# Recognition of a PhoU helical surface by a minibinder

The surface covered by the binder in this study was formed mainly by neighbouring helices of the phosphate-specific transport system accessory protein PhoU homolog from Burkholderia sp. The binder was a protein of 66 residues with three helices. All structures and outcomes were computed by structure prediction, and none was measured in an assay.

Target sequence: MIDKHLSSQFDADLESVCAQMLEMGRLVKMQVTDAMDALNHLDAQAAQRVMRNEQRINTLEIDIDQECSNIIVRRQPAARDLRLLMAISKIITDLERVGDEAEKIAVCTQRLTQAGAQPHLMDGSALKQAGAMAISMLHRALESFMHLDTAATAQIVRDDCVINEAFHAFVRTLITYMKEDTQMISTGLDYLSAAKAIERIGDHATNLAEFTIYIVKGTDVRHISPEQLAQEALC

Starting binder sequence: GGSRKAMLRARQAEIEEMMYDVMMAVARVMGRTDSVREIERAKREGKRKNEVLALAWQRTKAEYDA

Predicted complex (target, then binder):
């Protein structure tokens, strides 16, 4: 009876911190989406909104990390539940870094707009497609965690390679433009910085998907010790 | 696992080298011979890669805008 009540409150604590992590994921995905939209249209006002909203992500990371620590102290979780809480702490680190990259894209957008840059470098570009892919990867990685379903992970890893290839293709395009018109050098370097940020977002999305694999693989108790099997029999 | 992490590190290093090569090419096109020598010296002296890239960015982008 008492064990049932403590277990129910612990399940509520875990569900709450998972929900907060997923809300942070939604916010980060929105930040990347808005940063790419600002870059694609060279919209300085949209870029400024992205930079203003970055603080919400930083606050969420701190709050979720503190709650994970509080749950560990309060509940002294078993190895599986501790592994989940540790994974959440690592996932929010990668999410915060994605937010940082979105902010860098927004900063690049402001500099490009101030320089009077022409948006034609984004139209039909490999970089625009890479940005859309990074958003899709981030979404699928978060869905994978929410359902503890690793089926999409192999494709997420392959899609990250597509982003890397798009980065290389876009850099070659930038080099050609800068060689042909030295007045494009400053603009080209701003686009290069944005391209690096997009490539890094793909890397982080892949990390998120891999943490779900570690959670699922580590929570499979079918090959556990005799003592752990006895504990399951009492449940 | 381990091979995936090694691949990510190698890819990140490749991207950083491309960034360095682009900035060095830009500095040369701009006729910034002193900047090219300064950046090359920092790399030879074993400065951290992020410090070398920051210097290259400063000597190219920041000076171009000034």
């Amino acid at each position: 009876m008492i064990d049932k009540h403590l277990s129910s409150q612990f399940d509520a604590d875990l569900e709450s911190v998972c929900a907060q992590m997923l809300e942070m994921g939604r916010l980060v995905k929105m930040q990347v989406t808005d940063a790419m939209d600002a870059l694609n249209h060279l919209d300085a006002q949209a870029a400024q909104r992205v930079m203003r909203n970055e603080q919400r992500i930083n606050t969420l990371e701190i709050d979720i990390d503190q709650e994970c620590s509080n749950i560990i102290v309060r509940r002294q979780p078993a190895a599986r539940d501790l592994r989940l809480l540790m994974a959440i702490s690592k996932i929010i680190t990668d999410l915060e870094r994605v937010g940082d990259e979105a902010e860098k894209i927004a900063v690049c957008t402001q500099r490009l707009t101030q320089a009077g840059a022409q948006p034609h470098l984004m139209d039909g570009s490999a970089l625009k497609q890479a940005g859309a892919m990074a958003i899709s990867m981030l979404h699928r990685a978060l869905e994978s965690f929410m359902h503890l379903d690793t089926a999409a992970t192999a494709q997420i890893v392959r899609d990250d390679c597509v982003i890397n290839e798009a980065f290389h293709a876009f850099v070659r395009t930038l080099i050609t433009y800068m060689k042909e018109d030295t007045q494009m050098i400053s603009t080209g370097l701003d686009y290069l910085s944005a391209a690096k940020a997009i490539e890094r977002i793909g890397d982080h999305a892949t990390n998120l998907a891999e943490f779900t694999i570690y959670i699922v693989k580590g929570t499979d108790v079918r090959h556990i010790s005799p003592e752990q099997l006895a504990q399951e029999a009492l449940c | 696992g381990g091979s995936r992490k090694a691949m990510l590190r190698a890819r990140q290093a490749e991207i950083e080298e491309m960034m360095y090569d682009v900035m060095m090419a830009v500095a040369r096109v701009m006729g910034r011979t002193d900047s090219v020598r300064e950046i090359e010296r920092a790399k030879r002296e074993g400065k951290r890669k992020n410090e070398v890239l920051a210097l290259a960015w400063q000597r190219t982008k920041a000076e171009y805008d000034a």

Each trial altered the best binder so far, called the running best, and was judged against it. The first to hold that place was the starting design, which could not be placed reliably on the target.

## Binder position 26 and sites beyond helix 1

In the p.Val26Tyr variant, the predicted bond with the target was weaker than in the running best. Neither valine nor the much larger tyrosine at this helix 1 position gave a dependable binding mode, so no contacts could explain the difference.

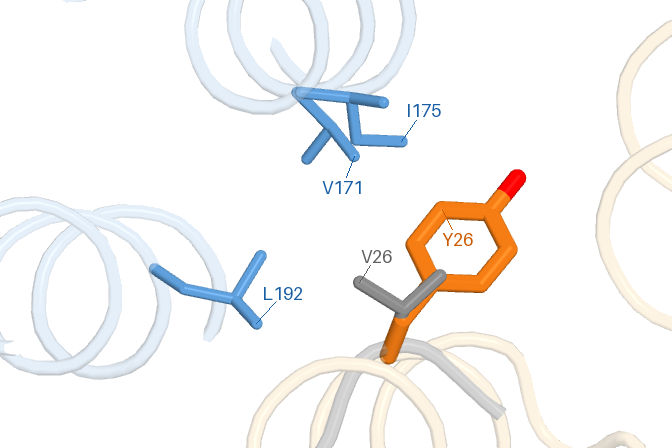
The p.Val26Tyr change, with the old binder laid onto the new pose, showing the old side chain in gray, the new in orange, and target Val171, Ile175 and Leu192 in blue. The close-ups each come from a single predicted structure, whose polar contacts are dashed; the text follows the consensus of the predictions, so the two can differ.

The next trial examined p.Val26Ala with p.Asn50Glu. Predicted binding was greatly enhanced, and both changes were carried forward. A defined complex emerged, in which binder Ala26 rested against target Met178, while binder Glu50 in helix 3 made no consistent contact. A small methyl group plausibly let helix 1 approach the target closely, although this trial alone could not divide the credit.

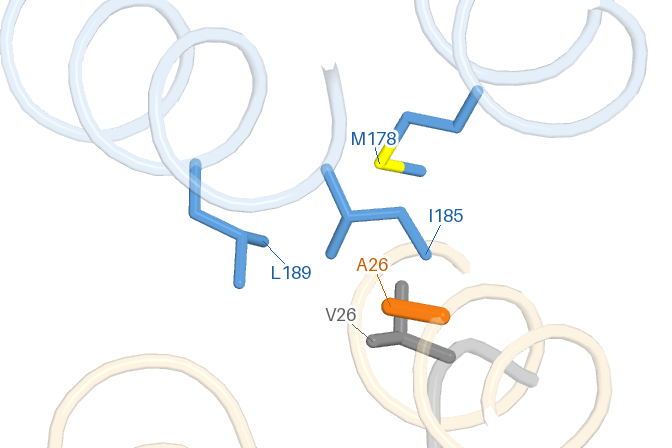
The p.Val26Ala change beside target Met178, Ile185 and Leu189.

The p.Thr60Val change could be thought of as neutral for predicted binding, and it was not kept. Both threonine and the similarly sized valine only grazed target Leu189 from helix 3. Elsewhere, the binder's N terminus gained backbone hydrogen bonds with target His223, and binder Glu14 lost its hydrogen bond to target His168.

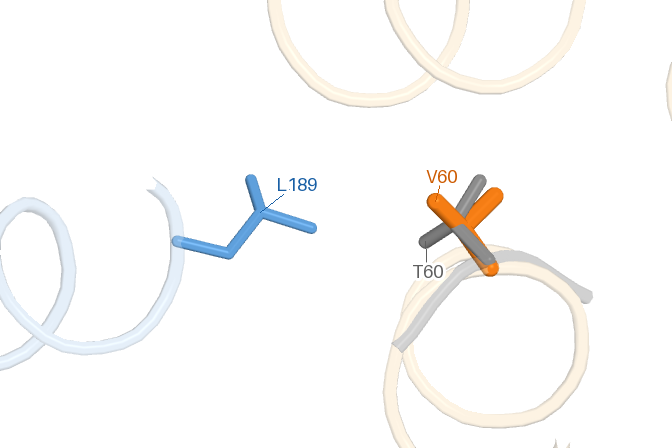
The p.Thr60Val change beside target Leu189.

In the p.Gly1His variant, the modelled bond was about as strong as in the running best, which stayed in place. Neither residue engaged the target steadily from the N-terminal loop, so the added ring apparently had little to recognize.

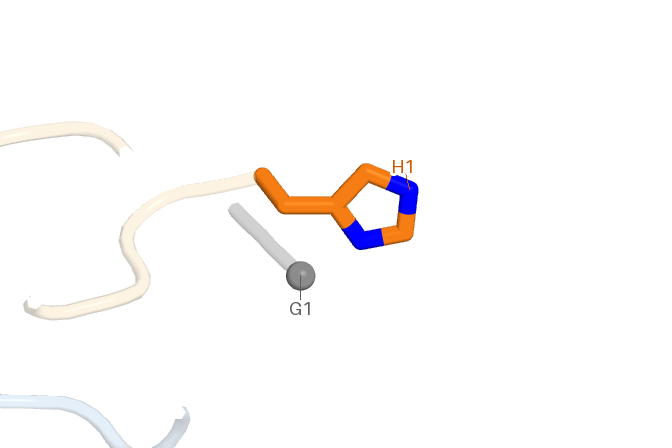
The p.Gly1His change, with the old binder laid onto the new pose and no target residue near enough to draw.

## The contact faces of helices 1 and 3

The following trial examined p.Ser3Trp with p.Met18Asn, both in helix 1. Predicted binding was greatly diminished. Binder Ser3 had lain against target His223, and binder Met18 against target Phe167 and His168, but the variant had no reliable placement. A short polar amide would be a poor substitute for methionine against aromatic rings, though the bulky tryptophan may also have interfered.

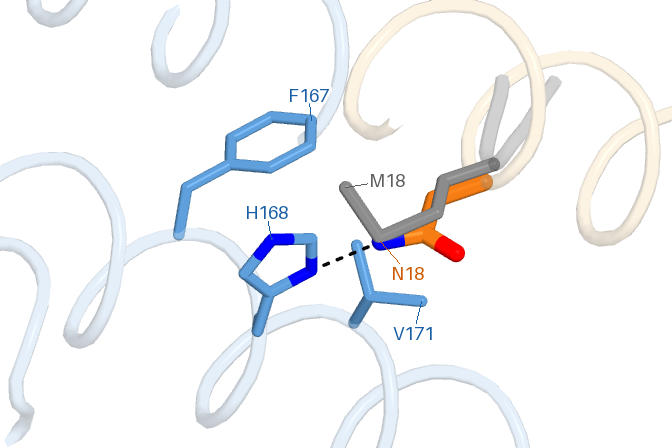
The p.Met18Asn change beside target Phe167, His168 and Val171.

The p.Asp65Asn change amounted to a large downgrade in predicted binding. Near the end of helix 3, binder Asp65 had formed a hydrogen bond with target Ser186, which asparagine merely brushed. A carboxylate generally accepts a hydrogen bond more strongly than an amide does, and this may explain the preference. Hydrogen bonds from binder Arg4 and Glu14 to target Thr206 and His168, respectively, also disappeared.

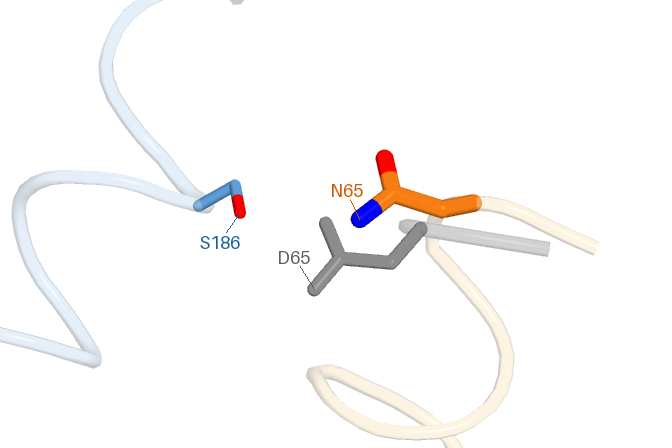
The p.Asp65Asn change beside target Ser186.

In the variant combining p.Leu55Glu and p.Asp65Asn, the predicted bond was far weaker than in the running best. No credible complex remained. Binder Leu55 in helix 3 had made no lasting target contact, whereas binder Asp65 had bonded to target Ser186. Since the asparagine was already damaging alone, the part played by the glutamate stayed unknown.

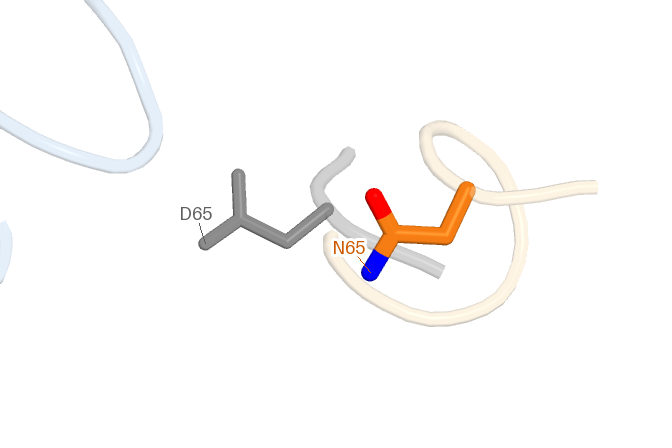
The p.Asp65Asn change, with the old binder laid onto the new pose and no target residue within drawing distance.

The reversion p.Ala26Val was examined next. Computed binding was sharply diminished. The contact of binder Ala26 with target Met178 vanished along with any well-defined placement, even though binder Glu50 remained. This isolated the importance of the alanine. Together with the earlier tyrosine result, it suggested that the site had little room for a larger side chain.

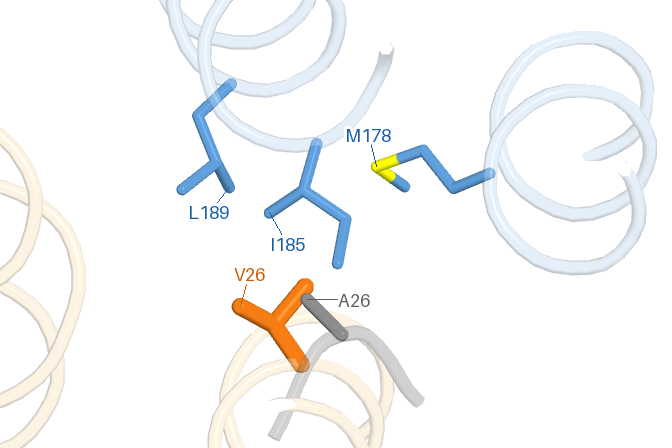
The p.Ala26Val change beside target Met178, Ile185 and Leu189.

## Helix 1 and the ends of the interface

The pairing of p.Glu14Arg and p.Met18Gln represented a large predicted downgrade. Binder Arg14 kept the glutamate's packing and hydrogen bond with target His168. Binder Gln18 kept the methionine's contacts with target Phe167 and His168 and added a hydrogen bond to the latter. These local contacts did not explain the result, although burying a polar amide may have been costly, and the binder lost backbone hydrogen bonds to target Arg222 and Ile224.

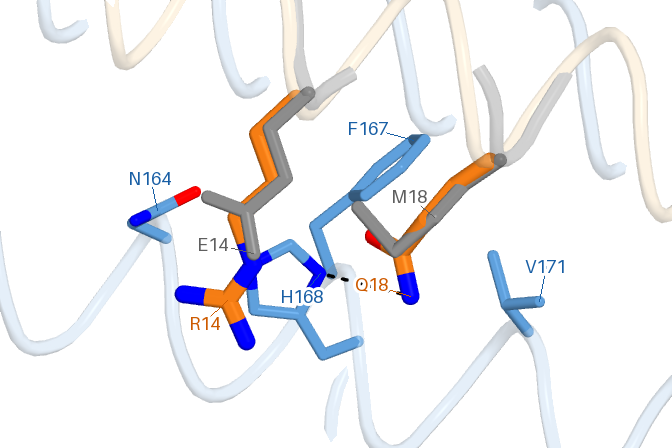
The p.Met18Gln and p.Glu14Arg changes beside target Asn164, Phe167, His168 and Val171.

In the variant carrying p.Met19His and p.Val22Ile, the modelled bond was far weaker than in the running best. Binder Met19 had leaned on target Leu192 and Lys196, and binder Val22 had nestled among target Val171, Ile175, Met178 and Leu192. Afterwards the binding mode was uncertain. Either a polar ring or an extra carbon could have disturbed this closely packed, largely nonpolar patch.

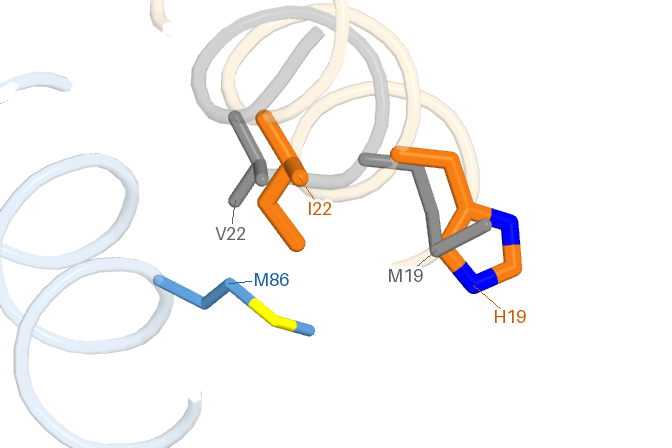
The p.Val22Ile and p.Met19His changes, with the old binder laid onto the new pose and target Met86 drawn.

Another trial examined p.Leu8Ala with p.Arg11Tyr. Expected binding was greatly diminished, and the binder could no longer be positioned with confidence. Binder Leu8 had only skimmed target Asp203, but binder Arg11 had formed a salt bridge with target Asp160 and lain against target Asn164. Loss of the positive charge was a likely cause, though it was not tested separately.

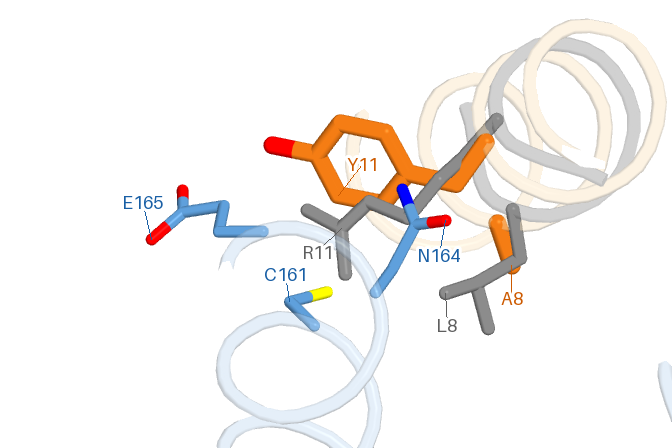
The p.Arg11Tyr and p.Leu8Ala changes, with the old binder laid onto the new pose and target Cys161, Asn164 and Glu165 drawn.

On its own, p.Glu14Arg could be regarded as a slight downgrade in predicted binding. The glutamate's hydrogen bond to target His168 gave way to glancing contacts with target Asn164 and His168, and binder Met18 lost contact with target Phe167. The small penalty suggested that the earlier large one had involved binder Gln18, alone or in combination with the arginine.

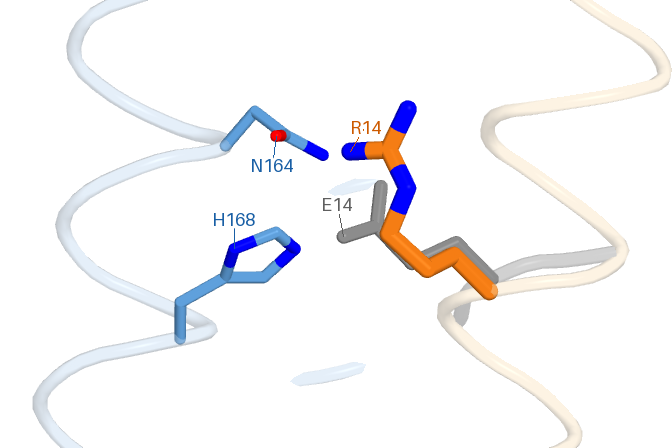
The p.Glu14Arg change beside target Asn164 and His168.

In the variant with p.Met7Ala and p.Tyr64Phe, the computed bond was slightly weaker than in the running best. Shortening binder Met7 removed its contact with target Pro226. In helix 3, binder Phe64 still lay against target Ile185 and Ser186 but lacked the tyrosine's hydrogen bond to the backbone of target Gln183. Either loss could have mattered, and the retained ring perhaps limited the cost.

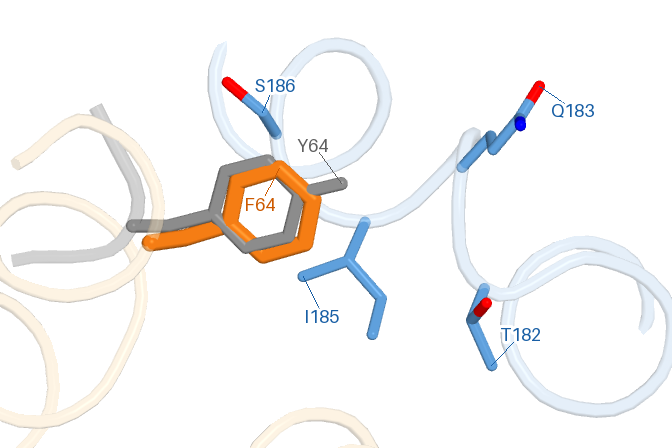
The p.Tyr64Phe change beside target Thr182, Gln183, Ile185 and Ser186.

The p.Met7Ala change was then examined with p.Gln12Met. Predicted binding was greatly diminished, leaving no trustworthy arrangement of the partners. Binder Met7 had touched target Pro226, and binder Gln12 had sat loosely beside target Lys196, Glu199, Arg200 and Asp203. Because the preceding variant had largely tolerated the alanine, suspicion fell on placing a nonpolar methionine among these charges.

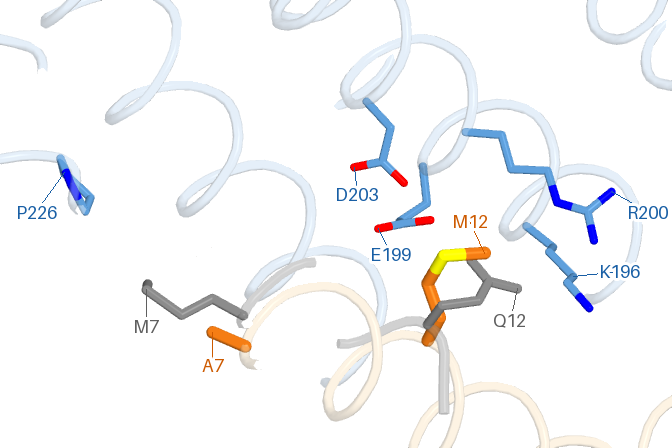
The p.Gln12Met and p.Met7Ala changes with target Lys196, Glu199, Arg200, Asp203 and Pro226.

The p.Met18Leu change counted as neutral for modelled binding and was not adopted. Leucine preserved the methionine's contacts with target Phe167 and His168 and also reached target Val171. Set beside the variants containing asparagine or glutamine here, this suggested that nonpolar character mattered more than exact shape.

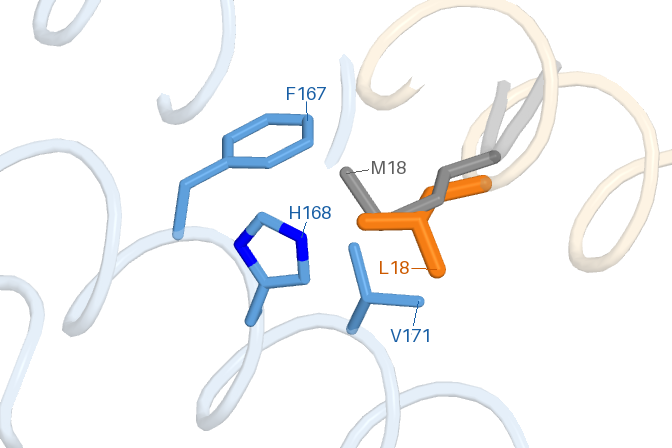
The p.Met18Leu change beside target Phe167, His168 and Val171.

## The charged patch opposite binder positions 11 and 12

In the p.Arg11Lys variant, the predicted bond was stronger than in the running best, and the change was carried forward. Lysine kept the arginine's salt bridge with target Asp160 and its contact with target Asn164, while adding salt bridges to target Glu199 and Asp203. Binder Gln12 also gained hydrogen bonds to those last two residues. The compact ammonium group probably fitted among the carboxylates better than the broad guanidinium had.

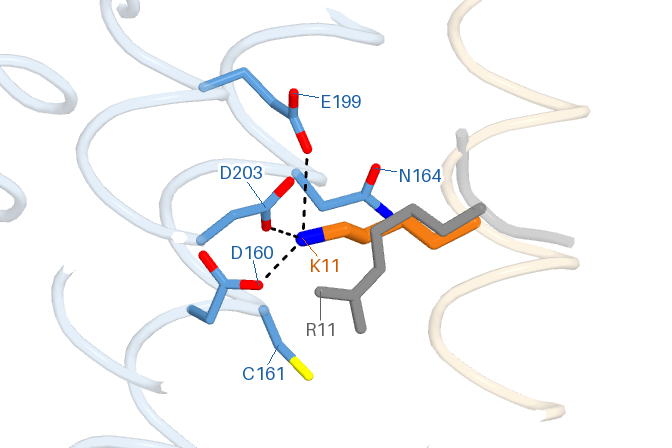
The p.Arg11Lys change beside target Asp160, Cys161, Asn164, Glu199 and Asp203.

On this new background, p.Gln12His was examined. Predicted binding was slightly enhanced, and the variant became the running best. Glutamine had formed hydrogen bonds with target Lys196, Glu199 and Asp203. Histidine retained only the bond to target Asp203 but also lay against target Arg200, so a ring able both to pack and to hydrogen bond may have suited the site. The contact between binder Met7 and target Pro226 was lost, hinting that it was dispensable.

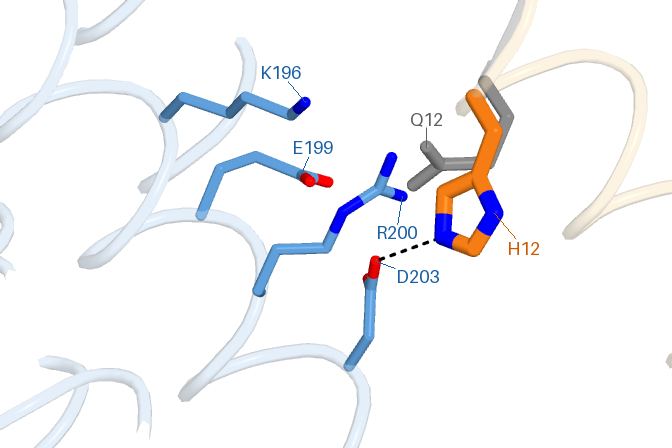
The p.Gln12His change beside target Lys196, Glu199, Arg200 and Asp203.

## Helix 2 and the tip of helix 3

Together, p.Ile39Leu and p.Tyr64Glu amounted to a large downgrade in predicted binding. Binder Ile39 in helix 2 had no regular target partner, whereas binder Tyr64 had covered target Ile185 and Ser186 and bonded to the backbone of target Thr182. The variant could not be placed reliably. Exchanging an aromatic ring for a charge beside a nonpolar residue seemed the likelier cause, although an effect of the leucine on the binder's fold was not excluded.

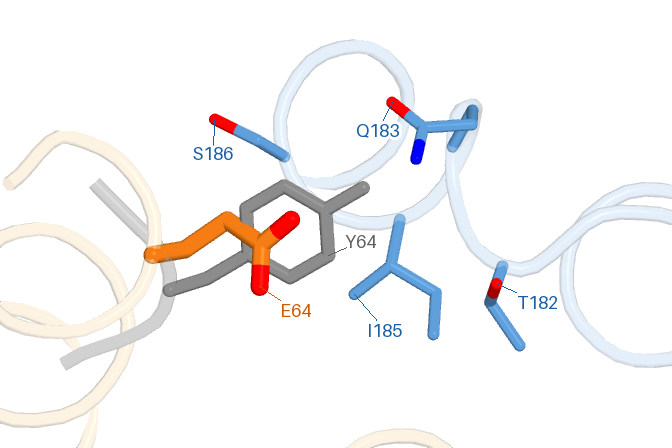
The p.Tyr64Glu change beside target Thr182, Gln183, Ile185 and Ser186.

## The interface as a whole

The best design overall carried p.Arg11Lys, p.Gln12His, p.Val26Ala and p.Asn50Glu. Its predicted binding was far better than that of the starting design, and its interface was modelled with moderate confidence.

Final binder sequence: GGSRKAMLRAKHAEIEEMMYDVMMAAARVMGRTDSVREIERAKREGKRKEEVLALAWQRTKAEYDA

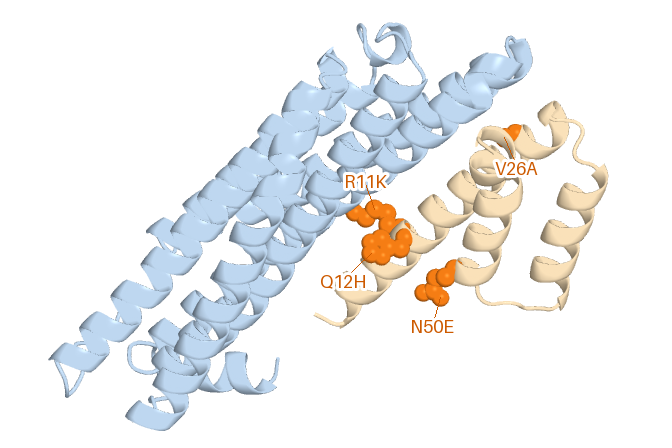
The whole final complex, with the target in pale blue, the binder in pale orange, and the side chains that differ from the start as orange spheres.

The predictions favored a nonpolar face on binder helix 1, with Ile15, Met18, Met19, Val22 and Ala26 covering the patch around target Phe167, Val171, Met178 and Leu192. The clearest need was a small side chain at binder position 26, while position 18 accepted methionine or leucine. Toward the binder's N terminus the preference turned polar: glutamate at 14 for target His168, lysine at 11 for target Asp160 and Asp203, and, by a narrow margin, histidine at 12 for target Arg200 and Asp203. On binder helix 3, an aromatic ring at 64 and aspartate at 65 were favored against target Ile185 and Ser186.

The predictions argued directly against valine or tyrosine at binder position 26 and asparagine at 65, and mildly against arginine at 14. With less certainty, because the changes came in pairs, they also discouraged polar residues at 18 and 19, added bulk at 22, loss of the positive charge at 11, a nonpolar residue at 12 and an acidic one at 64.